The starting design is an antibody Fv against the small ribosomal subunit protein eS24 from Asgard archaea. Its CDR-H2 loop runs along a target strand and rests against a neighbouring helix, while the light chain adds polar contacts alongside.

Target: MKIKVVEKKTNVLLDRLEVSFIVESEKETPKRLEVRSKLAALINYDENLVIIKGIHQETGNRKSKGMAHAYKTVDNLKHVEPEYLIKRNTPKAPKEKE

Starting design: VH: QVQLQESGPGLVKPSETLSLTCTVSGFSIRNNKLHWVRQAPGKGLEWLGVINYEEVEEYNTPFTSRLTISVDTSKNQFSLKLSSVTAADTAVYYCARLSKKEGPHWGQGTLVTVSS VL: EIVLTQSPDFQSVTPKEKVTITCRASQSVDSKLHWYQQKPDQSPKLLIKHVSTLESGIPSRFSGSGSGTDFTLTINSLEAEDAATYYCQQDYGGSVTFGQGTKLEIK

Co-folded model of the target and the binder:
């Protein structure tokens, strides 16, 4: 899996960084949480502060276009992002208890 | 001890591909990003791009069509390829870790001249 | 894209005088603004990180200030060894740009 950051914009009203990227994957659809972790490291953010909004595969090639949002604080992230996106960007806990 | 060392041909013909290698020692390339920066003679510093161990990459906008940065983890090496070079690509090329948290480290730089 | 514009491009200065170099960003870079010194035939050397924090081993005559888009490097009592070119650098969001540089010479 190869990720290329294409563009970054500061959204002053929402106090967040908006990142456009391309993902190249040979055989598998890019996994959201894997992309989130790798992208966060490049842009110097903790992955807890990064939300992958979406990843959309382009027809006829192995490239997907994506958008991410990065925040300075978890409080601002939770205030701005809808809960369904927060859930999609949270690793699932095992269903079974100890 | 942290060391970064650029290597490659010092002379490249116009229209060909400039290729450089950065050999890294004294720190783990895991969780680190390596940058390429160049400086034309008598000019300022120009950022070319960055790649990390996980092959997440970003290029400075003017170079997006000509520049490829790559990593070889088995050799602790980073590489730069710049295609279709002209005299304007004559510069000293640096590889660098620019982290302010771990402290920045620059290679000594290597001059690449583009000339017939 | 974030552009950094330094002022002045060149300055000739008497030893022991105060030197001020400015850097203006085309948009806010928060505290992600740093200063480098480069002497001829050498790699750049970090002086100040995050606007105002001196890097280890850097003399206290160097200081940095500013916020938002306007930043300043100050050398309070210039020494002969400070003759060099100075660059501001930003890394907001992981992208890097440098100012065009300010060359200082000793009279």
């Amino acid at each position: 899996m190869k990720i290329k950051v294409v563009e970054k914009k500061t959204n002053v009203l929402l106090d967040r960084l908006e990142v456009s990227f391309i993902v190249e994957s040979e055989k598998e659809t890019p996994k959201r949480l894997e992309v989130r972790s790798k992208l966060a490291a490049l842009i110097n953010y903790d992955e807890n502060l990064v939300i992958i909004k979406g990843i959309h595969q382009e027809t006829g090639n192995r490239k997907s276009k994506g958008m991410a949002h990065a925040y300075k604080t978890v409080d601002n992230l939770k205030h701005v992002e809808p809960e369904y996106l927060i859930k999609r960007n949270t690793p699932k806990a095992p269903k079974e208890k100890e | 001890q942290v060391q970064l060392q650029e290597s490659g041909p010092g002379l490249v013909k116009p229209s060909e591909t400039l290729s450089l290698t950065c050999t890294v020692s004294g720190f783990s390339i895991r969780n680190n990003k390596l940058h390429w920066v160049r400086q034309a003679p008598g000019k300022g510093l120009e950022w070319l791009g960055v790649i990390n161990y996980e092959e997440v990459e970003e290029y400075n906008t003017p170079f997006t069509s000509r520049l490829t940065i790559s990593v070889d983890t088995s050799k602790n090496q980073f590489s730069l390829k710049l295609s279709s070079v002209t005299a304007a690509d004559t510069a000293v090329y640096y590889c660098a870790r620019l982290s302010k948290k771990e402290g920045p480290h620059w290679g000594q730089g290597t001059l690449v001249t583009v000339s017939s | 894209e974030i552009v950094l514009t330094q002022s002045p491009d060149f300055q000739s200065v008497t030893p022991k005088e105060k030197v001020t170099i400015t850097c203006r960003a085309s948009q806010s870079v928060d505290s992600k603004l740093h200063w480098y010194q480069q002497k001829p035939d050498q790699s750049p050397k970090l002086l100040i990180k995050h606007v105002s924090t001196l890097e280890s081993g850097i003399p206290s005559r160097f200081s940095g200030s500013g916020s938002g888009t306007d930043f300043t490097l100050t050398i309070n009592s210039l020494e002969a060894e400070d003759a060099a070119t100075y660059y501001c650098q930003q890394d907001y969001g992981g992208s890097v740009t440098f100012g065009q540089g300010t060359k200082l010479e000793i009279k």

Every structure and effect on binding here is a computed estimate, not a measurement. H: and L: mark the antibody's heavy and light chains, each numbered sequentially, and unprefixed residues belong to the target.

H:Glu55 and H:Glu57 make backbone hydrogen bonds with the strand, and H:Lys33, H:Val50 and H:Val56 gather around Leu42 on the helix. This design is the first lead.

## Mutant 1

Problem: H:Val56 nestles against Ile3, Lys38 and Leu42, H:Glu58 touches Val5 and salt-bridges Lys8, and L:Gly94 grazes the target. Would H:V56K + H:E58V + L:G94M hold on more firmly?

Solution: No, the predicted hold is far weaker, and no reliable pose emerges. Burying a lysine and losing a salt bridge are plausible causes, though the edits cannot be separated.

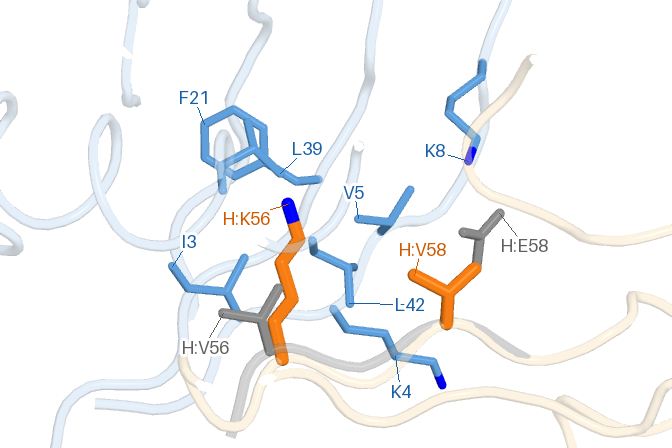
H:V56K + H:E58V overlaid on the earlier pose near Ile3, Lys8 and Leu42, with old side chains gray, new ones orange and target residues blue. These views use one predicted model apiece and draw its polar contacts as dashes; the text follows the consensus of the predictions, so the two can differ.

## Mutant 2

Problem: H:Glu55 bonds to Ile3's backbone, H:Val56 sits between strand and helix, and L:Asp30 salt-bridges Lys72. Should H:E55H + H:V56Y + L:D30K go into affinity maturation?

Solution: No; it is predicted to undermine binding severely. The pose becomes uncertain, perhaps because tyrosine crowds the interface or the new lysine repels Lys72.

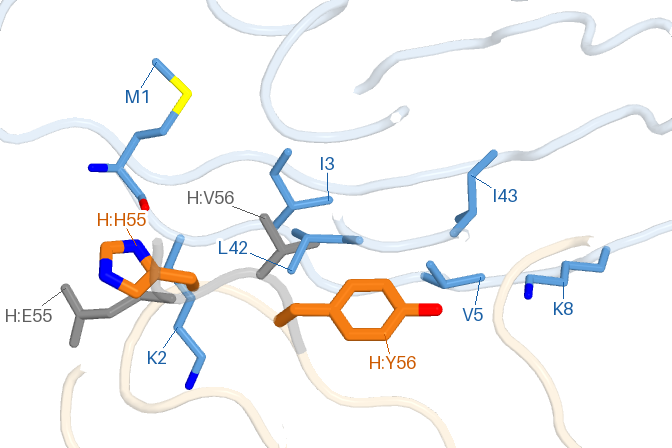
H:E55H + H:V56Y near Lys2, Ile3 and Leu42.

## Mutant 3

Problem: H:Glu54 salt-bridges Lys38, while H:Asn32 and H:Lys100 make no lasting target contact. Good or bad for binding: H:N32D + H:E54D + H:K100P?

Solution: Good, by prediction, and this becomes the current lead. The shorter H:Asp54 still touches Lys38 but loses the salt bridge, and the other two remain out of contact. The contacts do not explain the gain.

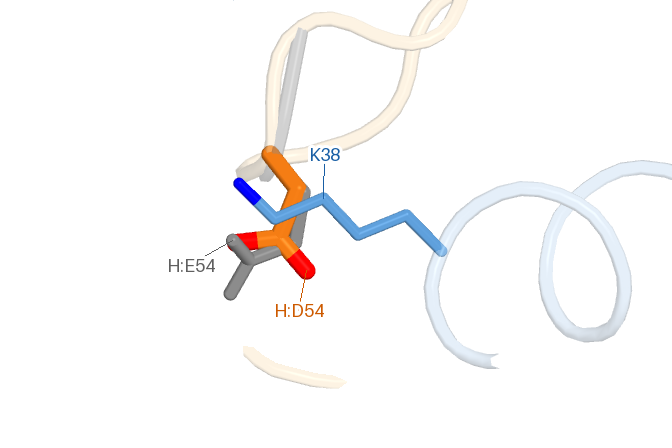
H:E54D beside Lys38.

## Mutant 4

Problem: L:Ser95 hydrogen-bonds to Lys8. Would L:S95R tighten the antibody's grip?

Solution: No, the modelled grip is much looser, with no dependable pose. A small hydroxyl can accept a hydrogen bond from lysine, whereas arginine probably brings too much bulk and a repelling charge.

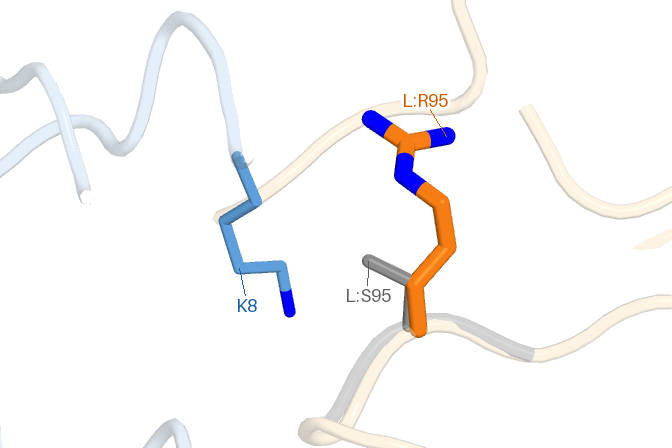
L:S95R beside Lys8.

## Mutant 5

Problem: L:Tyr92 brushes Lys8, Thr10, Leu17 and Tyr45, and L:Gly93 bonds to Lys8 through its backbone. Does L:Y92L + L:G93A belong in affinity maturation?

Solution: Yes; it is expected to boost binding, and both edits join the current lead. L:Ala93 keeps the bond and now also leans on Lys8, while L:Leu92 has no persistent contact. Either the added methyl or the removal of a bulky ring could be helping.

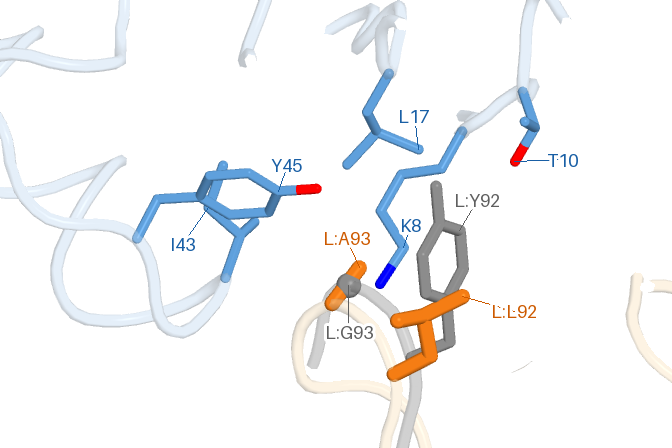
L:Y92L + L:G93A near Lys8, Thr10, Leu17 and Tyr45.

## Mutant 6

Problem: L:Lys32 has no stable target contact, and L:Ala93 rests on Lys8 and bonds to it. Is L:K32Y + L:A93G good or bad for binding?

Solution: Bad, the prediction says. Glycine keeps the backbone bond but loses the packing, and tyrosine finds no partner. This pair alone cannot show which edit is responsible.

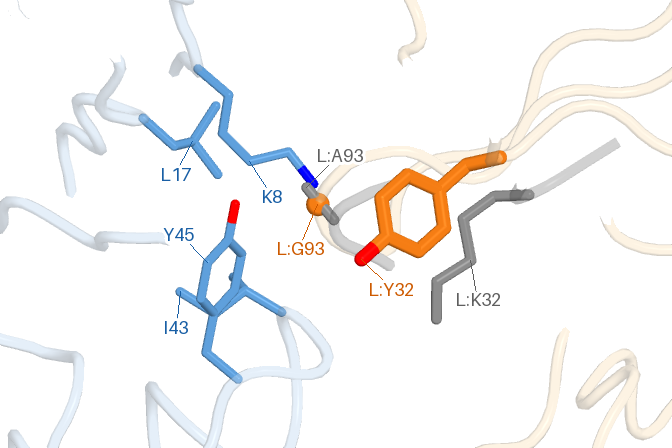
L:K32Y + L:A93G near Lys8, Leu17, Ile43 and Tyr45.

## Mutant 7

Problem: H:Leu34, in CDR-H1, makes no regular contact with the target. Would the antibody hold more firmly with H:L34W?

Solution: No, it is predicted to hold less firmly. Tryptophan makes no contact either, so the cause may be internal, with its large ring disturbing the packing beneath the loop.

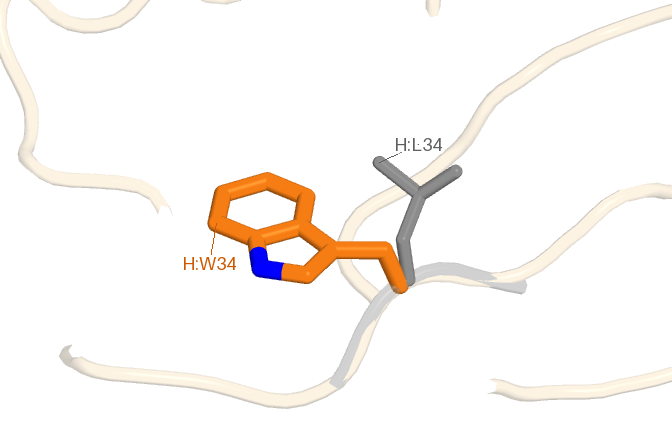
H:L34W, with no target residue close enough to show.

## Mutant 8

Problem: H:Asn52, in CDR-H2, only skims Lys38 and Leu42. Should H:N52T be carried into affinity maturation?

Solution: Yes; computed binding improves, and the edit joins the current lead. H:Thr52 now sits against Leu42. Threonine's methyl group likely suits that hydrophobic side chain better than asparagine's polar amide does.

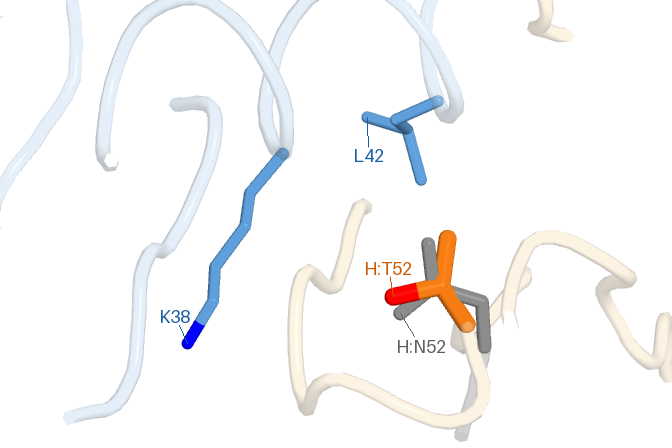
H:N52T beside Lys38 and Leu42.

## Mutant 9

Problem: H:Glu55 touches Lys2 and bonds to Ile3, H:Glu58 meets Val5 and salt-bridges Lys8, and L:Gly94 lightly touches Lys8, Leu42, Ile43 and Asn44. Good or bad: H:E55M + H:E58Q + L:G94S?

Solution: Very bad for predicted binding, leaving no trustworthy pose. Removing two negative charges beside target lysines may be to blame, or L:Gly94 may have no room for a side chain.

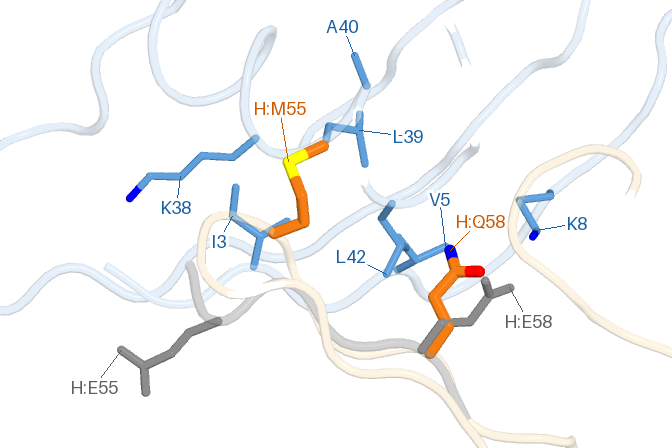
H:E55M + H:E58Q overlaid on the earlier pose near Ile3, Val5, Lys8 and Lys38.

## Mutant 10

Problem: H:Asp54 lies against Lys38, L:Leu92 now just reaches Ile43, and L:Val96 has no consistent contact. Would H:D54Y + L:L92Y + L:V96Y give a firmer hold?

Solution: No, the computed hold is far weaker. H:Tyr54 still meets Lys38, L:Tyr92 grazes Thr10 and Lys72, and new hydrogen bonds link L:Tyr96 to Asn44 and L:Gly94 to Ile43. However, Lys8 loses its bond to L:Ser95 and its packing with L:Ala93. The added rings may shift CDR-L3, costing more than the new bonds repay.

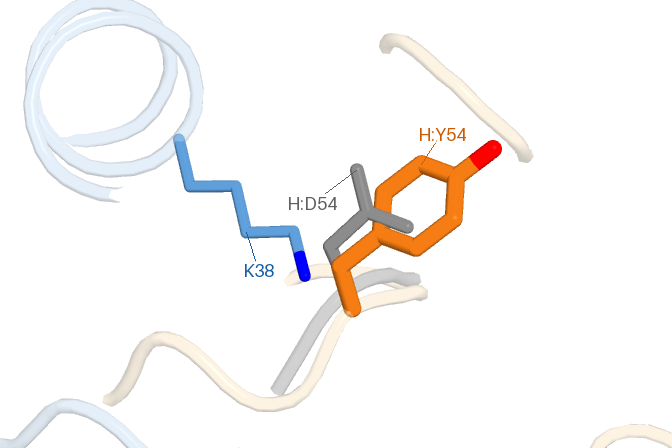
H:D54Y beside Lys38.

## Mutant 11

Problem: H:Val50 presses on Leu42, and L:Lys32 now brushes Asn44. Should affinity maturation include H:V50L + L:K32R?

Solution: No; it is expected to weaken binding. Both new residues keep those contacts, but H:Lys33 loses its hydrogen bond to Leu42's backbone. A larger side chain may be nudging the helix away.

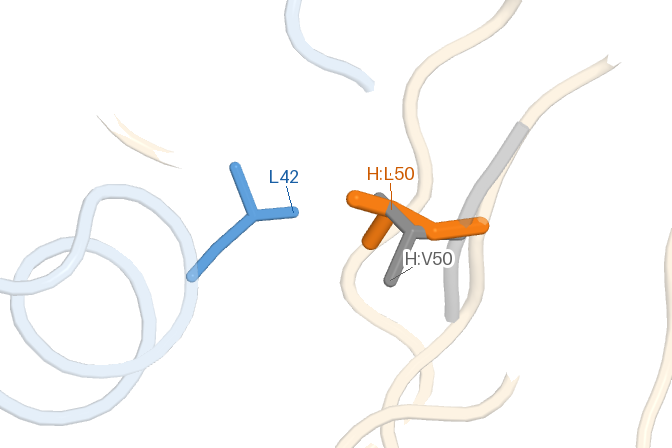
H:V50L beside Leu42.

## Mutant 12

Problem: L:Ala93 bonds to Lys8 and now nestles against both Lys8 and Leu17. Good or bad for binding: L:A93G alone?

Solution: Neither, as modelled, so the current lead keeps alanine. Glycine loses the packing but retains the backbone bond, suggesting that the methyl matters little. That hints that L:Y92L drove mutant 5's gain and L:K32Y mutant 6's loss, although the lead has since changed.

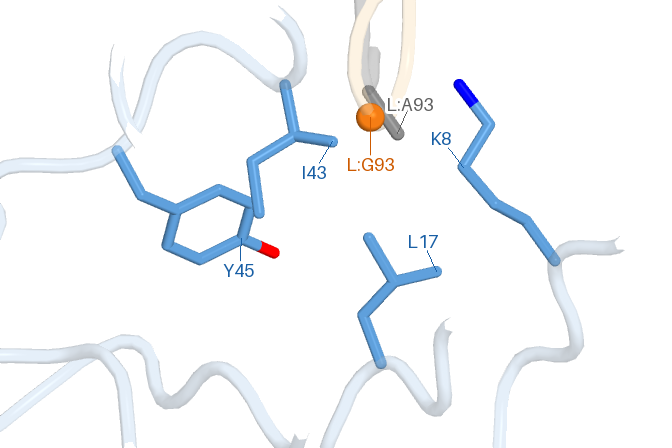
L:A93G near Lys8 and Leu17.

## Mutant 13

Problem: H:Val56 fits among Ile3, Lys38 and Leu42. Would H:V56I, just one carbon larger, grip more firmly?

Solution: No, predicted binding falls sharply. Isoleucine touches the same three residues, so the contacts alone do not explain it. A tightly sized pocket would fit this result, and also the losses in the mutants carrying lysine or tyrosine here.

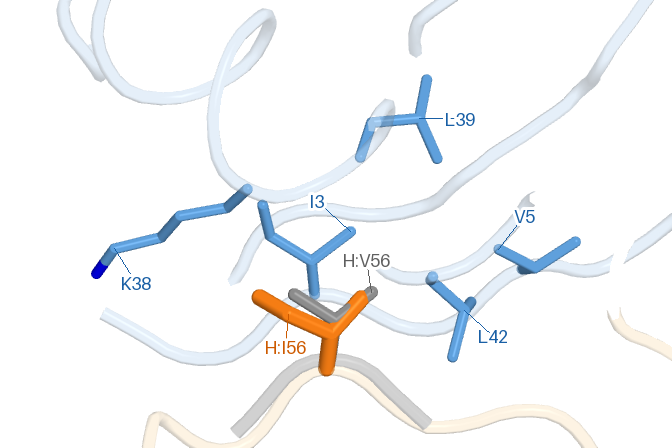
H:V56I among Ile3, Val5, Lys38, Leu39 and Leu42.

## Mutant 14

Problem: H:Asp54 rests against Lys38. Should the reversal H:D54E go into affinity maturation?

Solution: It is optional; computed binding is about the same, and aspartate stays. Glutamate touches Lys38 without regaining the original salt bridge. Either acid seems to serve, so mutant 3's gain may have come from its other edits.

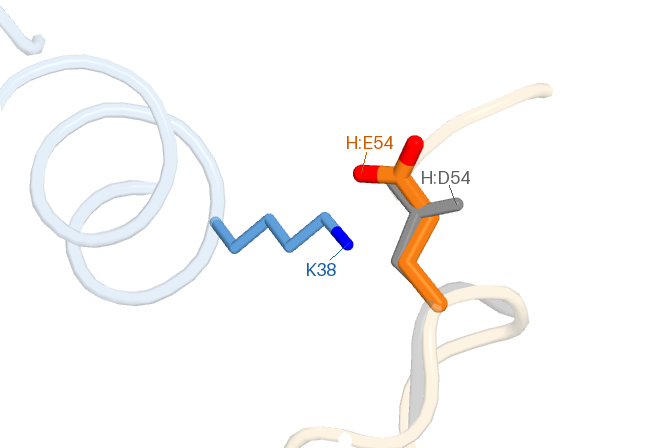
H:D54E beside Lys38.

## Mutant 15

Problem: H:Asp54 touches Lys38, while H:Ser99 and H:Pro100 in CDR-H3 make no lasting contact. Is H:D54E + H:S99N + H:P100V good or bad for binding?

Solution: Neither, by prediction, so the current lead stands. H:Glu54 still meets Lys38, and the CDR-H3 edits are probably tolerated because they stay clear of the target.

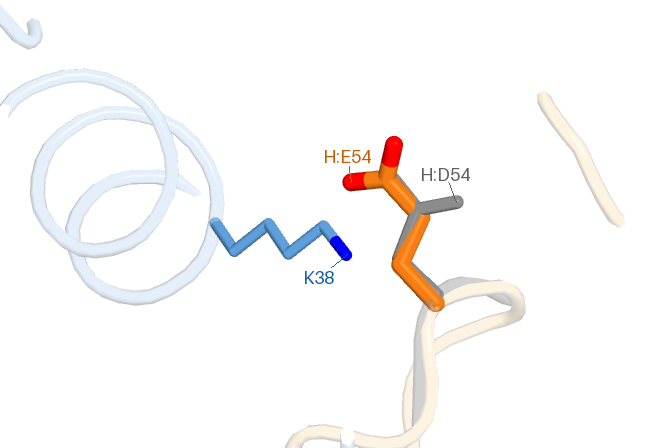
The H:D54E edit of this mutant, beside Lys38.

## What the target wants

The best design is mutant 8, which carries H:N32D + H:N52T + H:E54D + H:K100P + L:Y92L + L:G93A. It has a confidently modelled interface and is predicted to bind far better than the start.

Final design: VH: QVQLQESGPGLVKPSETLSLTCTVSGFSIRNDKLHWVRQAPGKGLEWLGVITYDEVEEYNTPFTSRLTISVDTSKNQFSLKLSSVTAADTAVYYCARLSPKEGPHWGQGTLVTVSS VL: EIVLTQSPDFQSVTPKEKVTITCRASQSVDSKLHWYQQKPDQSPKLLIKHVSTLESGIPSRFSGSGSGTDFTLTINSLEAEDAATYYCQQDLAGSVTFGQGTKLEIK

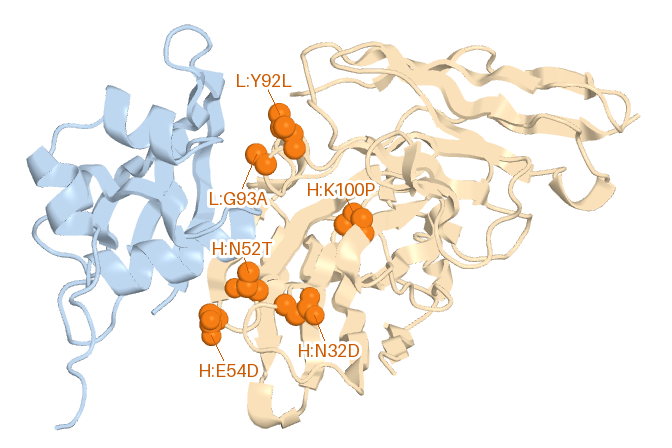
The final complex, with the target pale blue, the antibody pale orange and side chains changed from the start as orange spheres.

The predictions favor a CDR-H2 whose backbone pairs with Ile3 and Val5 through H:Glu55 and H:Glu57. Around Leu42 they favor compact, branched side chains at H:Val50, H:Thr52 and especially H:Val56, with H:Lys33 hydrogen-bonding to the helix backbone and Asn44.

The target's lysines appear best matched by acidic or small partners: H:Glu58, L:Ser95 and the backbone of L:Ala93 for Lys8, L:Asp30 for Lys72, and H:Asp54 or H:Glu54 for Lys38.

The main thing to avoid is extra bulk, even one carbon at H:Val56, or a large ring at H:Leu34 behind the interface. Mutants that put positive charge near the target's lysines or remove Lys8's partners are also predicted to bind much worse, even when new hydrogen bonds form elsewhere.